The target surface covered by this binder is mostly aromatic and aliphatic. Phenylalanines and leucines from a pair of strands and their connecting loop lie beside a helix bearing more hydrophobic side chains, with a tryptophan, a histidine, a threonine and a lysine nearby. The target is a bacterial ligand-binding SRPBCC domain-containing protein, and the binder is an 81-residue minibinder with three helices.

Target sequence: MKRKTVIKTSFFPASKEIIFSHLKELKTLQYVAAPMATFSPLTGAENIVWQKNHDFVFRFKLFGFLPFGVHKIHVVEFDETTYEIYTNETNTHVKVWNHRIILKSTEGGRTQYTDQVEIYAGWKTPFVYLWAEYFYEHRQKRWITLLQHSTKQEV

Starting binder sequence: NPEGETPEEKAAREKEDLAFAESVVKLVRLLKKGQAKGIQAAFVKRLIPKVFELDENEPELDESTVKVIRELKREVKEVLQ

Folding the sequences together gives this model.
Amino acid sequence: MKRKTVIKTSFFPASKEIIFSHLKELKTLQYVAAPMATFSPLTGAENIVWQKNHDFVFRFKLFGFLPFGVHKIHVVEFDETTYEIYTNETNTHVKVWNHRIILKSTEGGRTQYTDQVEIYAGWKTPFVYLWAEYFYEHRQKRWITLLQHSTKQEV
Amino acid sequence: NPEGETPEEKAAREKEDLAFAESVVKLVRLLKKGQAKGIQAAFVKRLIPKVFELDENEPELDESTVKVIRELKREVKEVLQ
């Protein structure tokens, strides 16, 4: 079976610098994923610092209740200078989950935000792909809510 | 990938496959009980055609997982009624 790619794009009401500052924080991942997915650090540490060539491991639940194994995030790129954001992720049920975030500045201090996610899970791939289509759409809507709250003071 | 897979890797994959199939059954049952809400319900409804497209004779599937897939197909048929 072939890999499938999810591509979702939204226009966020914030600069890429502001978006990147939120990306540094684990609480951002947890906020934008909820309630479709819950990520709890296996170590219990809340102050995660995303670093190139490091692994971060989470207990993963679907829809807030269904345990769905362990999710590992290997950070390939997380560069504040170039805004390159790329991870190789795996899950108990998903062998390939390569996630690229692409930020392009647009007019009016806004950003074109793209999630590009390559997925492979064998015979499970159509199911995982469908869930990911919903998940990244949801995630971007949550981002917009987060940014609207954050930018009340500046926009 | 069955080719080049060790017996230990095969056993692990089969355990993971069974758990995945069982999780999908749980989601369908939540929909049947009226307990799936919002985006969860929308997702499970879109899942139904993918279930019918599953080939029970897929070579990677072990007997236990095939049984759960048959149960899943019965569950989704009941949703459509």
């Amino acid at each position: 079976m072939k890999r499938k790619t999810v591509i979702k794009t939204s226009f966020f009401p914030a600069s890429k610098e502001i978006i990147f500052s939120h990306l540094k924080e684990l609480k951002t991942l947890q906020y934008v994923a909820a309630p479709m997915a819950t990520f709890s650090p296996l170590t219990g540490a809340e102050n995660i610092v995303w670093q190139k060539n490091h692994d971060f491991v989470f207990r993963f639940k679907l829809f807030g209740f269904l345990p769905f194994g362990v999710h590992k995030i290997h950070v390939v790129e997380f560069d504040e200078t170039t805004y390159e954001i790329y991870t190789n992720e795996t899950n108990t049920h998903v062998k390939v989950w390569n996630h690229r975030i692409i930020l392009k500045s647009t007019e009016g201090g806004r950003t074109q935000y793209t999630d590009q996610v390559e997925i492979y899970a064998g015979w499970k791939t159509p199911f995982v792909y469908l869930w990911a289509e919903y998940f990244y759409e949801h995630r971007q809507k949550r981002w917009i809510t987060l940014l609207q709250h954050s930018t009340k003071q500046e926009v | 990938n069955p080719e080049g897979e060790t017996p230990e890797e095969k056993a692990a994959r089969e355990k993971e496959d069974l758990a995945f199939a069982e999780s999908v059954v749980k989601l369908v049952r939540l929909l049947k009980k009226g307990q799936a809400k919002g985006i969860q319900a929308a997702f499970v409804k879109r899942l139904i055609p993918k279930v019918f497209e599953l080939d029970e004779n897929e070579p990677e599937l072990d007997e236990s997982t095939v049984k759960v897939i048959r149960e899943l197909k019965r569950e989704v048929k009941e949703v459509l009624q």

All structures and binding effects described here are computed predictions, not laboratory measurements. Each design is made from the best one so far, called the baseline, and is compared with it.

The first design puts isoleucine in place of Ser23, on the binder's first helix, where the serine lies against the target's Leu66 and Phe68. By the model, this design is more likely to bind, and it becomes the baseline. Isoleucine meets the same target residues, so the gain probably comes from how it fits them: a compact, branched side chain offers more nonpolar surface than serine does.

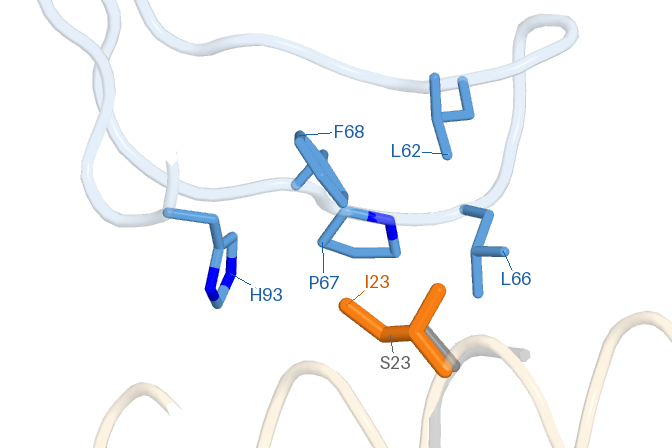
Isoleucine in place of Ser23 near the target's Leu66 and Phe68, with the old side chain gray, the new one orange and target residues blue. Only one of the repeated predictions is pictured each time, with dashes for its possible hydrogen bonds; the text goes by what most predictions agree on, which may be fewer bonds.

Next comes lysine in place of Pro2, a loop residue at the binder's amino terminus with no lasting target contact. The design scores level with the baseline and is set aside. The lysine ends up near the target's Lys95, but any repulsion between these like charges appears to matter little.

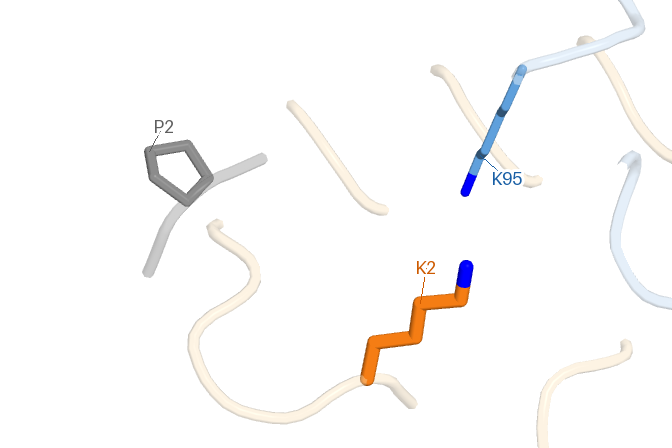
Lysine in place of Pro2 near the target's Lys95, with the old binder overlaid on the new pose.

On the binder's second helix, phenylalanine goes in place of Leu47, which rests on the target's Phe127 and Leu130. This design scores far below the baseline. The ring keeps both partners, but the binder's Lys50 leaves target Phe127, its Leu30 leaves target Phe65, and its Glu16 loses a backbone hydrogen bond with target His93. Such scattered losses suggest that the ring is too bulky and disturbs the seating of both helices.

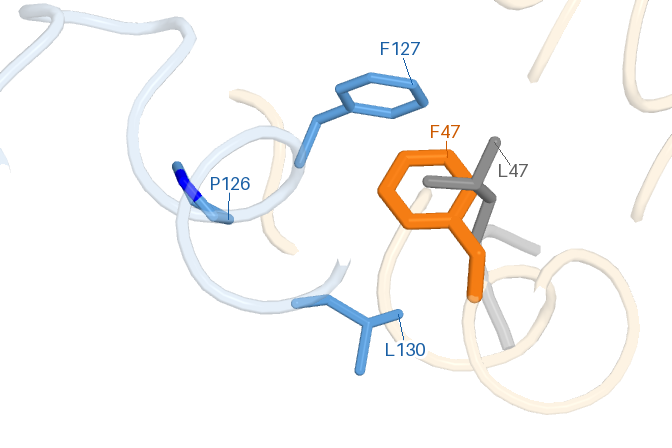
Phenylalanine in place of Leu47, with the target's Pro126, Phe127 and Leu130.

Another design has threonine in place of Ile23, the binder residue lying on the target's Leu66 and Phe68. Predicted binding is essentially unchanged, and isoleucine stays. Threonine keeps the contact with Phe68 while letting go of Leu66. Like isoleucine, it branches at the beta carbon, next to the backbone, so this compact shape may count for more than hydrophobicity alone.

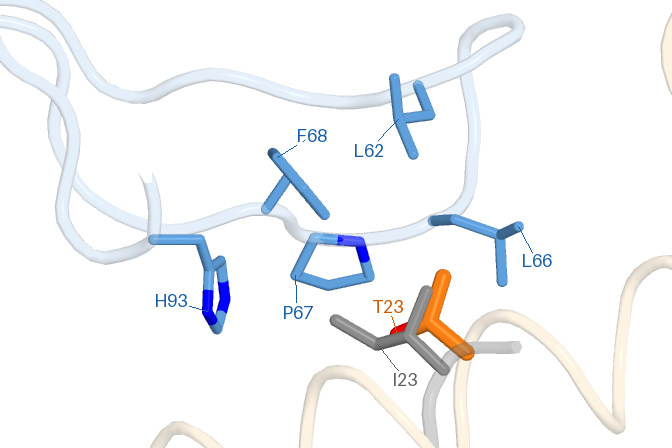
Threonine in place of Ile23, with the target's Leu66 and Phe68.

Leucine in place of Phe20 changes a first-helix residue surrounded by the target's Phe68, His93, Trp123, Lys124, Phe127 and Val128. The mutation is predicted to weaken binding. Leucine reaches only Phe68 and Phe127, and the binder shifts. Its Glu16 trades contacts with target Thr92 and His93 for a hydrogen bond to the backbone of target Gly69, while its Arg13 takes up packing on Thr92 and His93. Its Asp17 also loses a hydrogen bond to target Trp123. The broad phenyl ring seems to anchor the helix in a way the smaller leucine cannot.

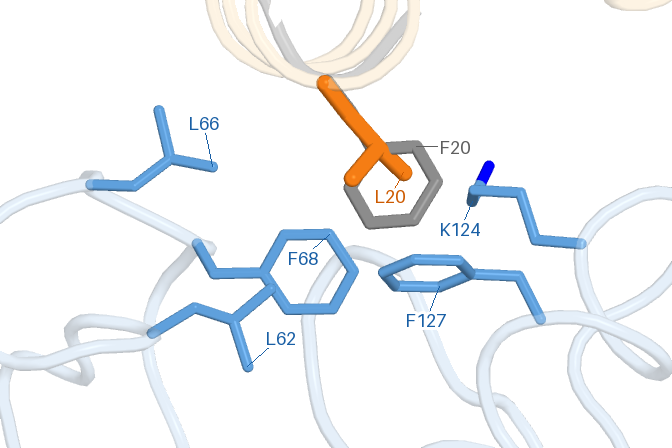
Leucine in place of Phe20 near the target's Phe68, Lys124 and Phe127, with the old binder overlaid on the new pose.

Tryptophan is then tried in place of Ile23, over the target's Leu66 and Phe68. By the score, the design is far inferior to the baseline. The indole keeps these neighbors and extends to target Leu62, but the backbone hydrogen bond between binder Glu16 and target His93 disappears. A side chain this large probably crowds the first helix, so touching more of the target need not mean fitting it better.

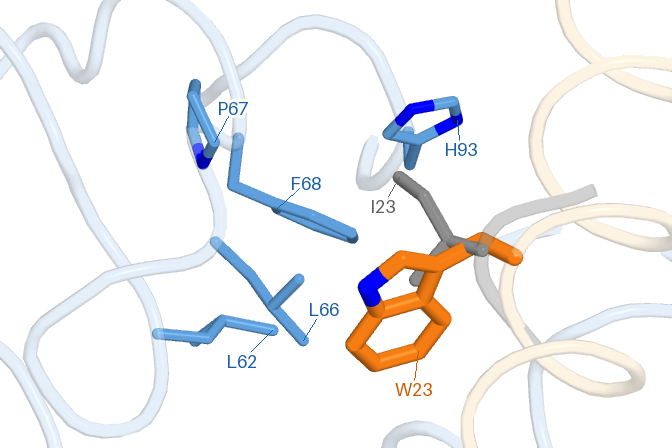
Tryptophan in place of Ile23, with the target's Leu62, Leu66 and Phe68.

With methionine in place of Ile23, the same contact with the target's Leu66 and Phe68 passes to a flexible, unbranched side chain. The model finds this design less likely to bind, so isoleucine remains. Methionine also reaches target Leu62, and binder Ala42 picks up target Tyr134. However, binder Glu16 again loses its bond with target His93, and binder Leu27 parts from target Phe63. Taken together, the variants suggest that position 23 suits a short, beta-branched residue.

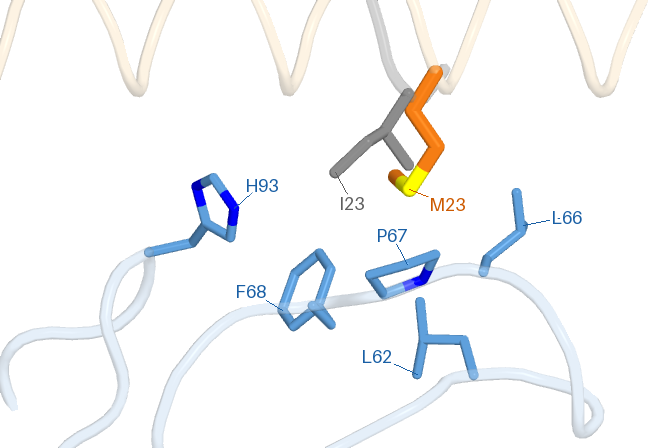
Methionine in place of Ile23, with the target's Leu62, Leu66 and Phe68.

The next design combines lysine in place of Pro2, which has no stable target partner, with methionine in place of Gln40, a second-helix residue touching the target's Phe63. The pair is predicted to strengthen binding, and both mutations enter the baseline. Met40 lies against target Phe65 as well as Phe63, while Lys2 makes no lasting contact. Since the lysine alone makes no evident difference, methionine is the likelier source of the gain, plausibly because its pliable nonpolar chain suits these rings better than an amide does.

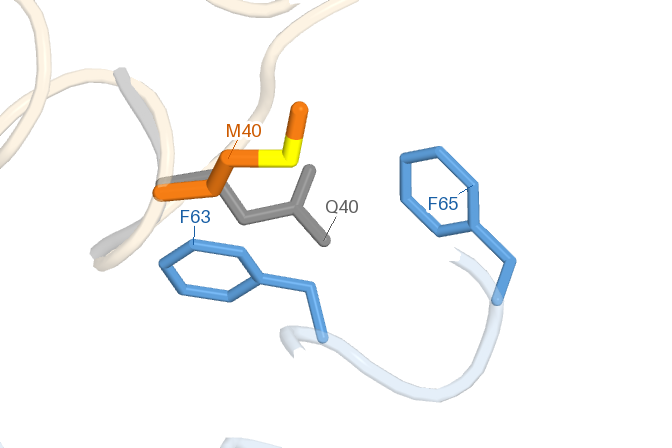
Methionine in place of Gln40, with the target's Phe63 and Phe65.

Farther along the binder's second helix, asparagine goes in place of Val51, which sits against the target's Phe127. This design is much less likely to bind, by the model. Asparagine finds no stable partner, the binder's Lys50 also leaves Phe127, and its Ile39 loses target Tyr134. A polar amide is probably a poor cover for the phenyl ring, and removing the valine seems to loosen packing along the helix.

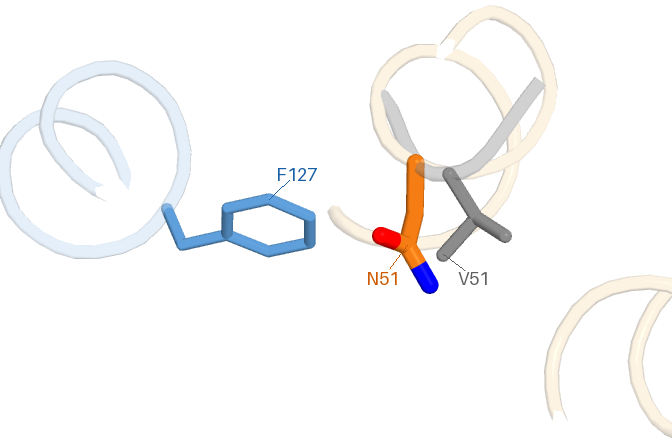
Asparagine in place of Val51, with the target's Phe127.

Glutamine in place of Glu60 removes a charge from a binder loop position that has no persistent contact with the target. The design scores about the same as the baseline, which keeps its glutamate. Glutamine does not engage the target either, which likely explains the indifference.

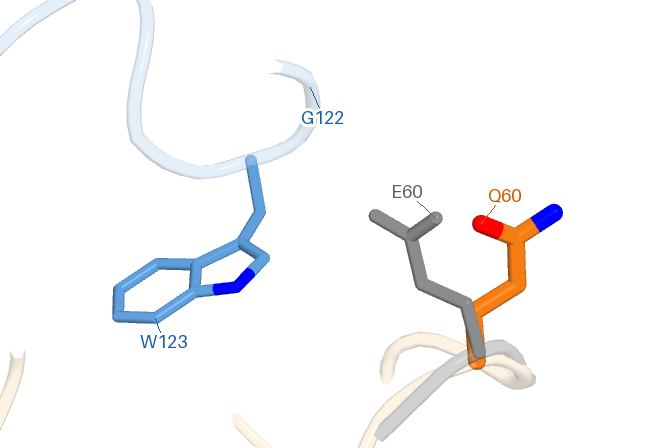
Glutamine in place of Glu60, with the target's Gly122 and Trp123.

Aspartate in place of Glu16 shortens a first-helix residue that touches the target's Thr92 and forms a backbone hydrogen bond with its His93. The design is about as likely to bind as the baseline, by the model, and is not adopted. Aspartate preserves both interactions, so the extra methylene of glutamate appears unnecessary.

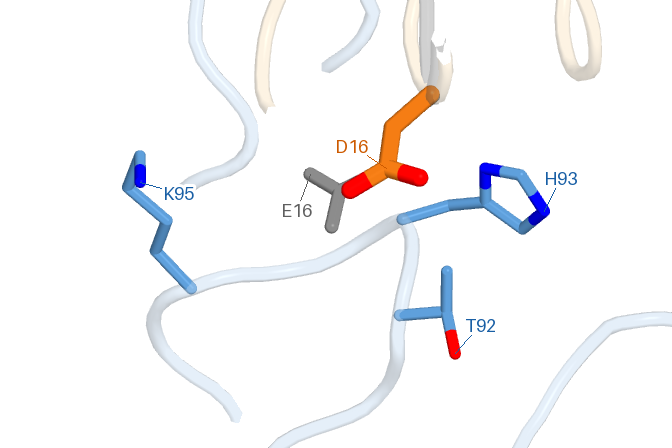
Aspartate in place of Glu16, with the target's Thr92, His93 and Lys95.

In the second helix, leucine takes the place of Phe43, whose ring lies among the target's Phe63, Leu130 and Trp131. Neither version is clearly superior by the score, and phenylalanine is retained. Leucine holds all of those contacts and adds target Tyr134. This site seems content with hydrophobic bulk, whether aromatic or not, unlike the one around binder Phe20.

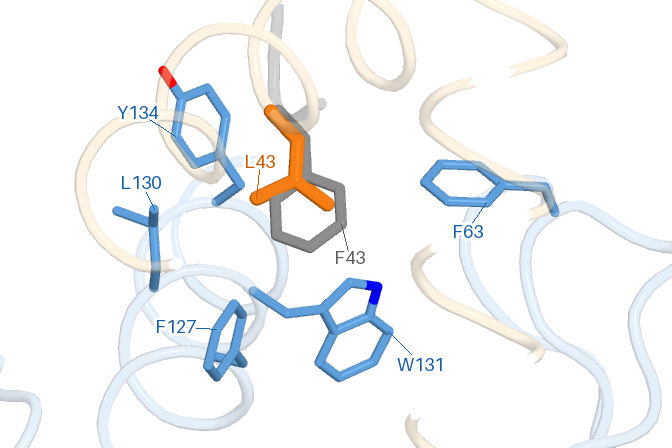
Leucine in place of Phe43, with the target's Phe63, Leu130, Trp131 and Tyr134.

Valine in place of Leu47 trims the binder side chain that meets the target's Phe127 and Leu130. Predicted binding holds steady, and the baseline is unchanged. Valine still touches Phe127 but falls short of Leu130. Set beside the phenylalanine result, this suggests that position 47 tolerates a little empty space much more readily than added bulk.

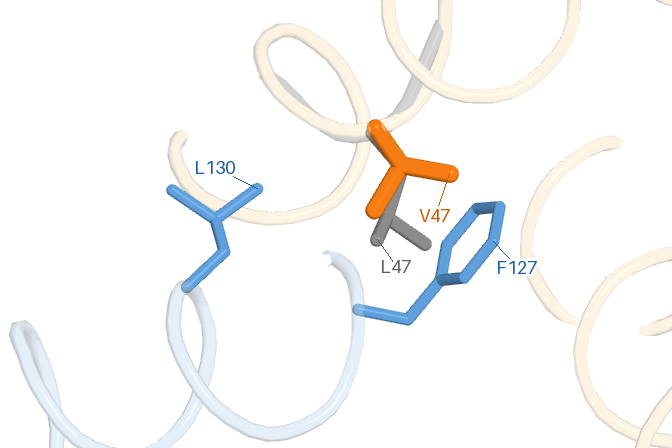
Valine in place of Leu47, with the target's Phe127 and Leu130.

One position earlier, alanine goes in place of Arg46, which lies along the target's Leu130 and Tyr134 and hydrogen-bonds to the tyrosine. The design scores on a par with the baseline, so arginine stays. Alanine touches both residues without the hydrogen bond, and binder Phe43 gains contact with Tyr134. Either the bond contributes little, as is common near solvent, or the new packing makes up for it.

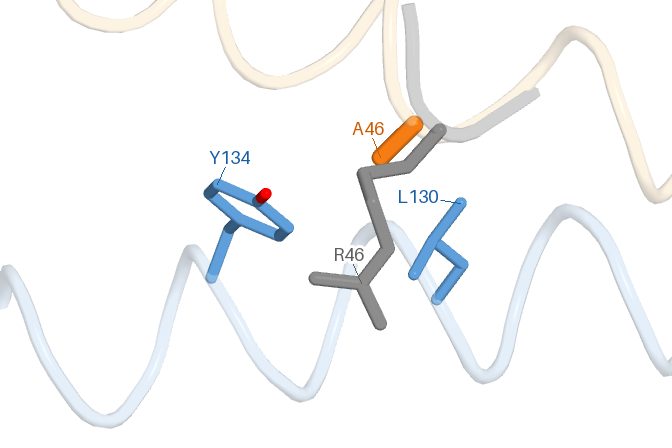
Alanine in place of Arg46, with the target's Leu130 and Tyr134.

A double mutation puts proline in place of Ala19 in the first helix and tryptophan in place of Ile69 in the third. The alanine only grazes the target's His93, and the isoleucine its Trp123. Together they leave predicted binding much as it is, and neither is kept. Proline remains at the fringe of His93, while the binder's Trp69, Val68 and Leu72 settle against Trp123. In exchange, binder Leu61 leaves Trp123 and binder Phe20 leaves target Val128. Added packing may offset these losses or the strain proline usually brings to a helix, but the effects cannot be separated.

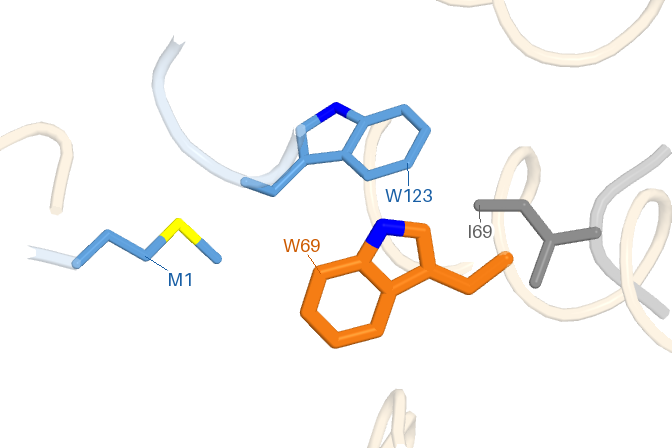
Tryptophan in place of Ile69, with the target's Met1 and Trp123.

Lysine in place of Glu78 reverses a charge on the third helix, at a position with no regular target contact. The design is superior by the score and becomes the baseline. Lys78 also stays clear of the target. Elsewhere, the binder's Ala42 and Phe43 gain contact with target Tyr134, and its Glu60 hydrogen-bonds to the backbone of target Met1. Its Arg46 loses the hydrogen bond to Tyr134, and its Leu61 leaves target Trp123. Direct contacts do not explain the gain, though a change in the binder's charge balance or helix stability might.

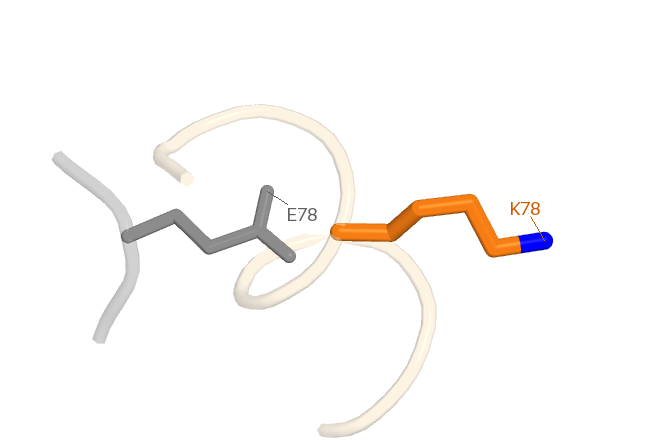
Lysine in place of Glu78, with the old binder overlaid on the new pose and no target residue near enough to draw.

In the binder loop after the second helix, arginine goes in place of Leu54, which leans on the target's Trp123 and Phe127. The model sees no real change in the likelihood of binding, and leucine stays. Arginine maintains both contacts and adds a hydrogen bond to the backbone of Trp123, while binder Ala42 loses target Tyr134. Its long aliphatic stem probably stands in for leucine, with little net return from the new bond.

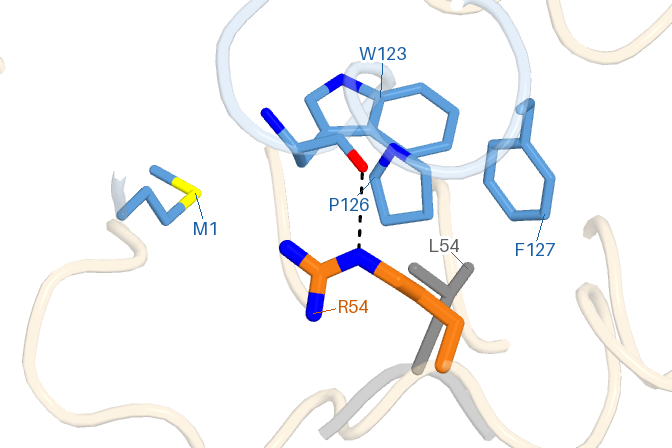
Arginine in place of Leu54, with the target's Trp123, Pro126 and Phe127.

Another design pairs lysine in place of Phe20 with aspartate in place of Glu60. In the baseline, Phe20 nestles among the target's Phe68, His93, Trp123, Lys124, Phe127 and Val128, and Glu60 bonds to the backbone of target Met1. This design scores below the baseline and is dropped. Lys20 abandons the hydrophobic partners for the target's Thr92, His93 and like-charged Lys124, bonding to the backbone of Thr92, while Asp60 has no lasting contact. Binder Asp17 loses its hydrogen bond to Trp123 and its salt bridge with Lys124, and binder Glu16 leaves Thr92, although binder Leu72 gains Phe127. A charge at the hydrophobic anchor is a plausible cause, in keeping with the earlier leucine result, but neither mutation is tested alone.

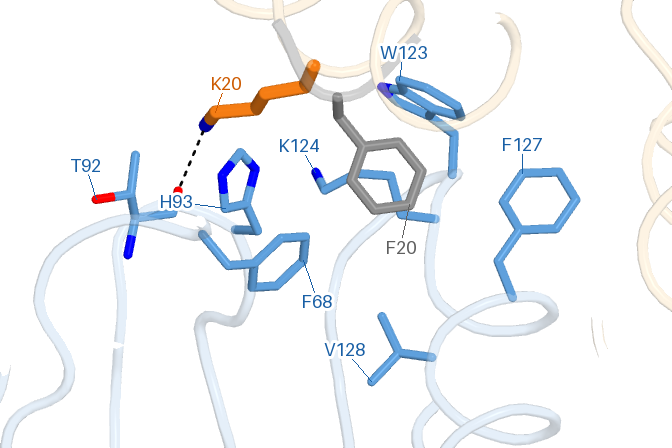
Lysine in place of Phe20, with the target's Phe68, Thr92, His93, Lys124 and Phe127.

The best design overall carries lysine in place of Pro2, isoleucine in place of Ser23, methionine in place of Gln40 and lysine in place of Glu78. It scores far above the starting binder, and its interface is predicted with confidence.

Final binder sequence: NKEGETPEEKAAREKEDLAFAEIVVKLVRLLKKGQAKGIMAAFVKRLIPKVFELDENEPELDESTVKVIRELKREVKKVLQ

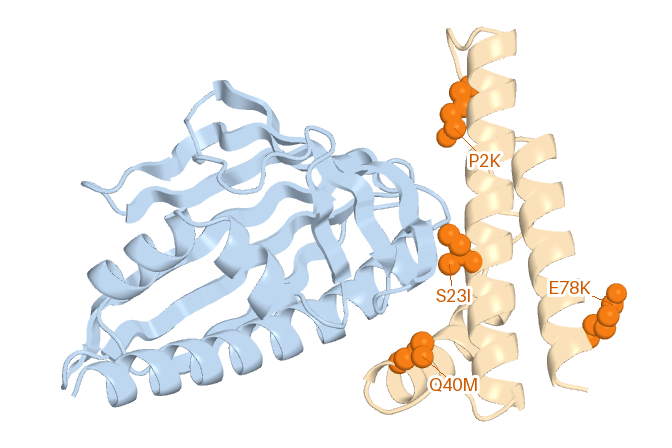
The final complex, with the target pale blue, the binder pale orange and the side chains that differ from the start shown as orange spheres.

For this target, the predictions favor a closely fitted hydrophobic face on the binder's first two helices. On the first, they favor phenylalanine at position 20, spanning the target's Phe68 and Phe127, and a compact beta-branched residue, isoleucine or threonine, at 23. Acidic residues at 16 and 17 border this core in the model. On the second helix, they favor methionine at 40 against the target's Phe63 and Phe65, phenylalanine or leucine at 43, leucine or valine at 47, and valine at 51 over the target's Phe127.

Binder positions 46 and 54 look more permissive, with a hydrogen bond lost or gained making little difference, and lysine is favored over glutamate at 78 for reasons that remain unclear. The predictions argue against long or bulky side chains at 23, a phenyl ring at 47, a polar amide at 51, and giving up the aromatic ring at 20.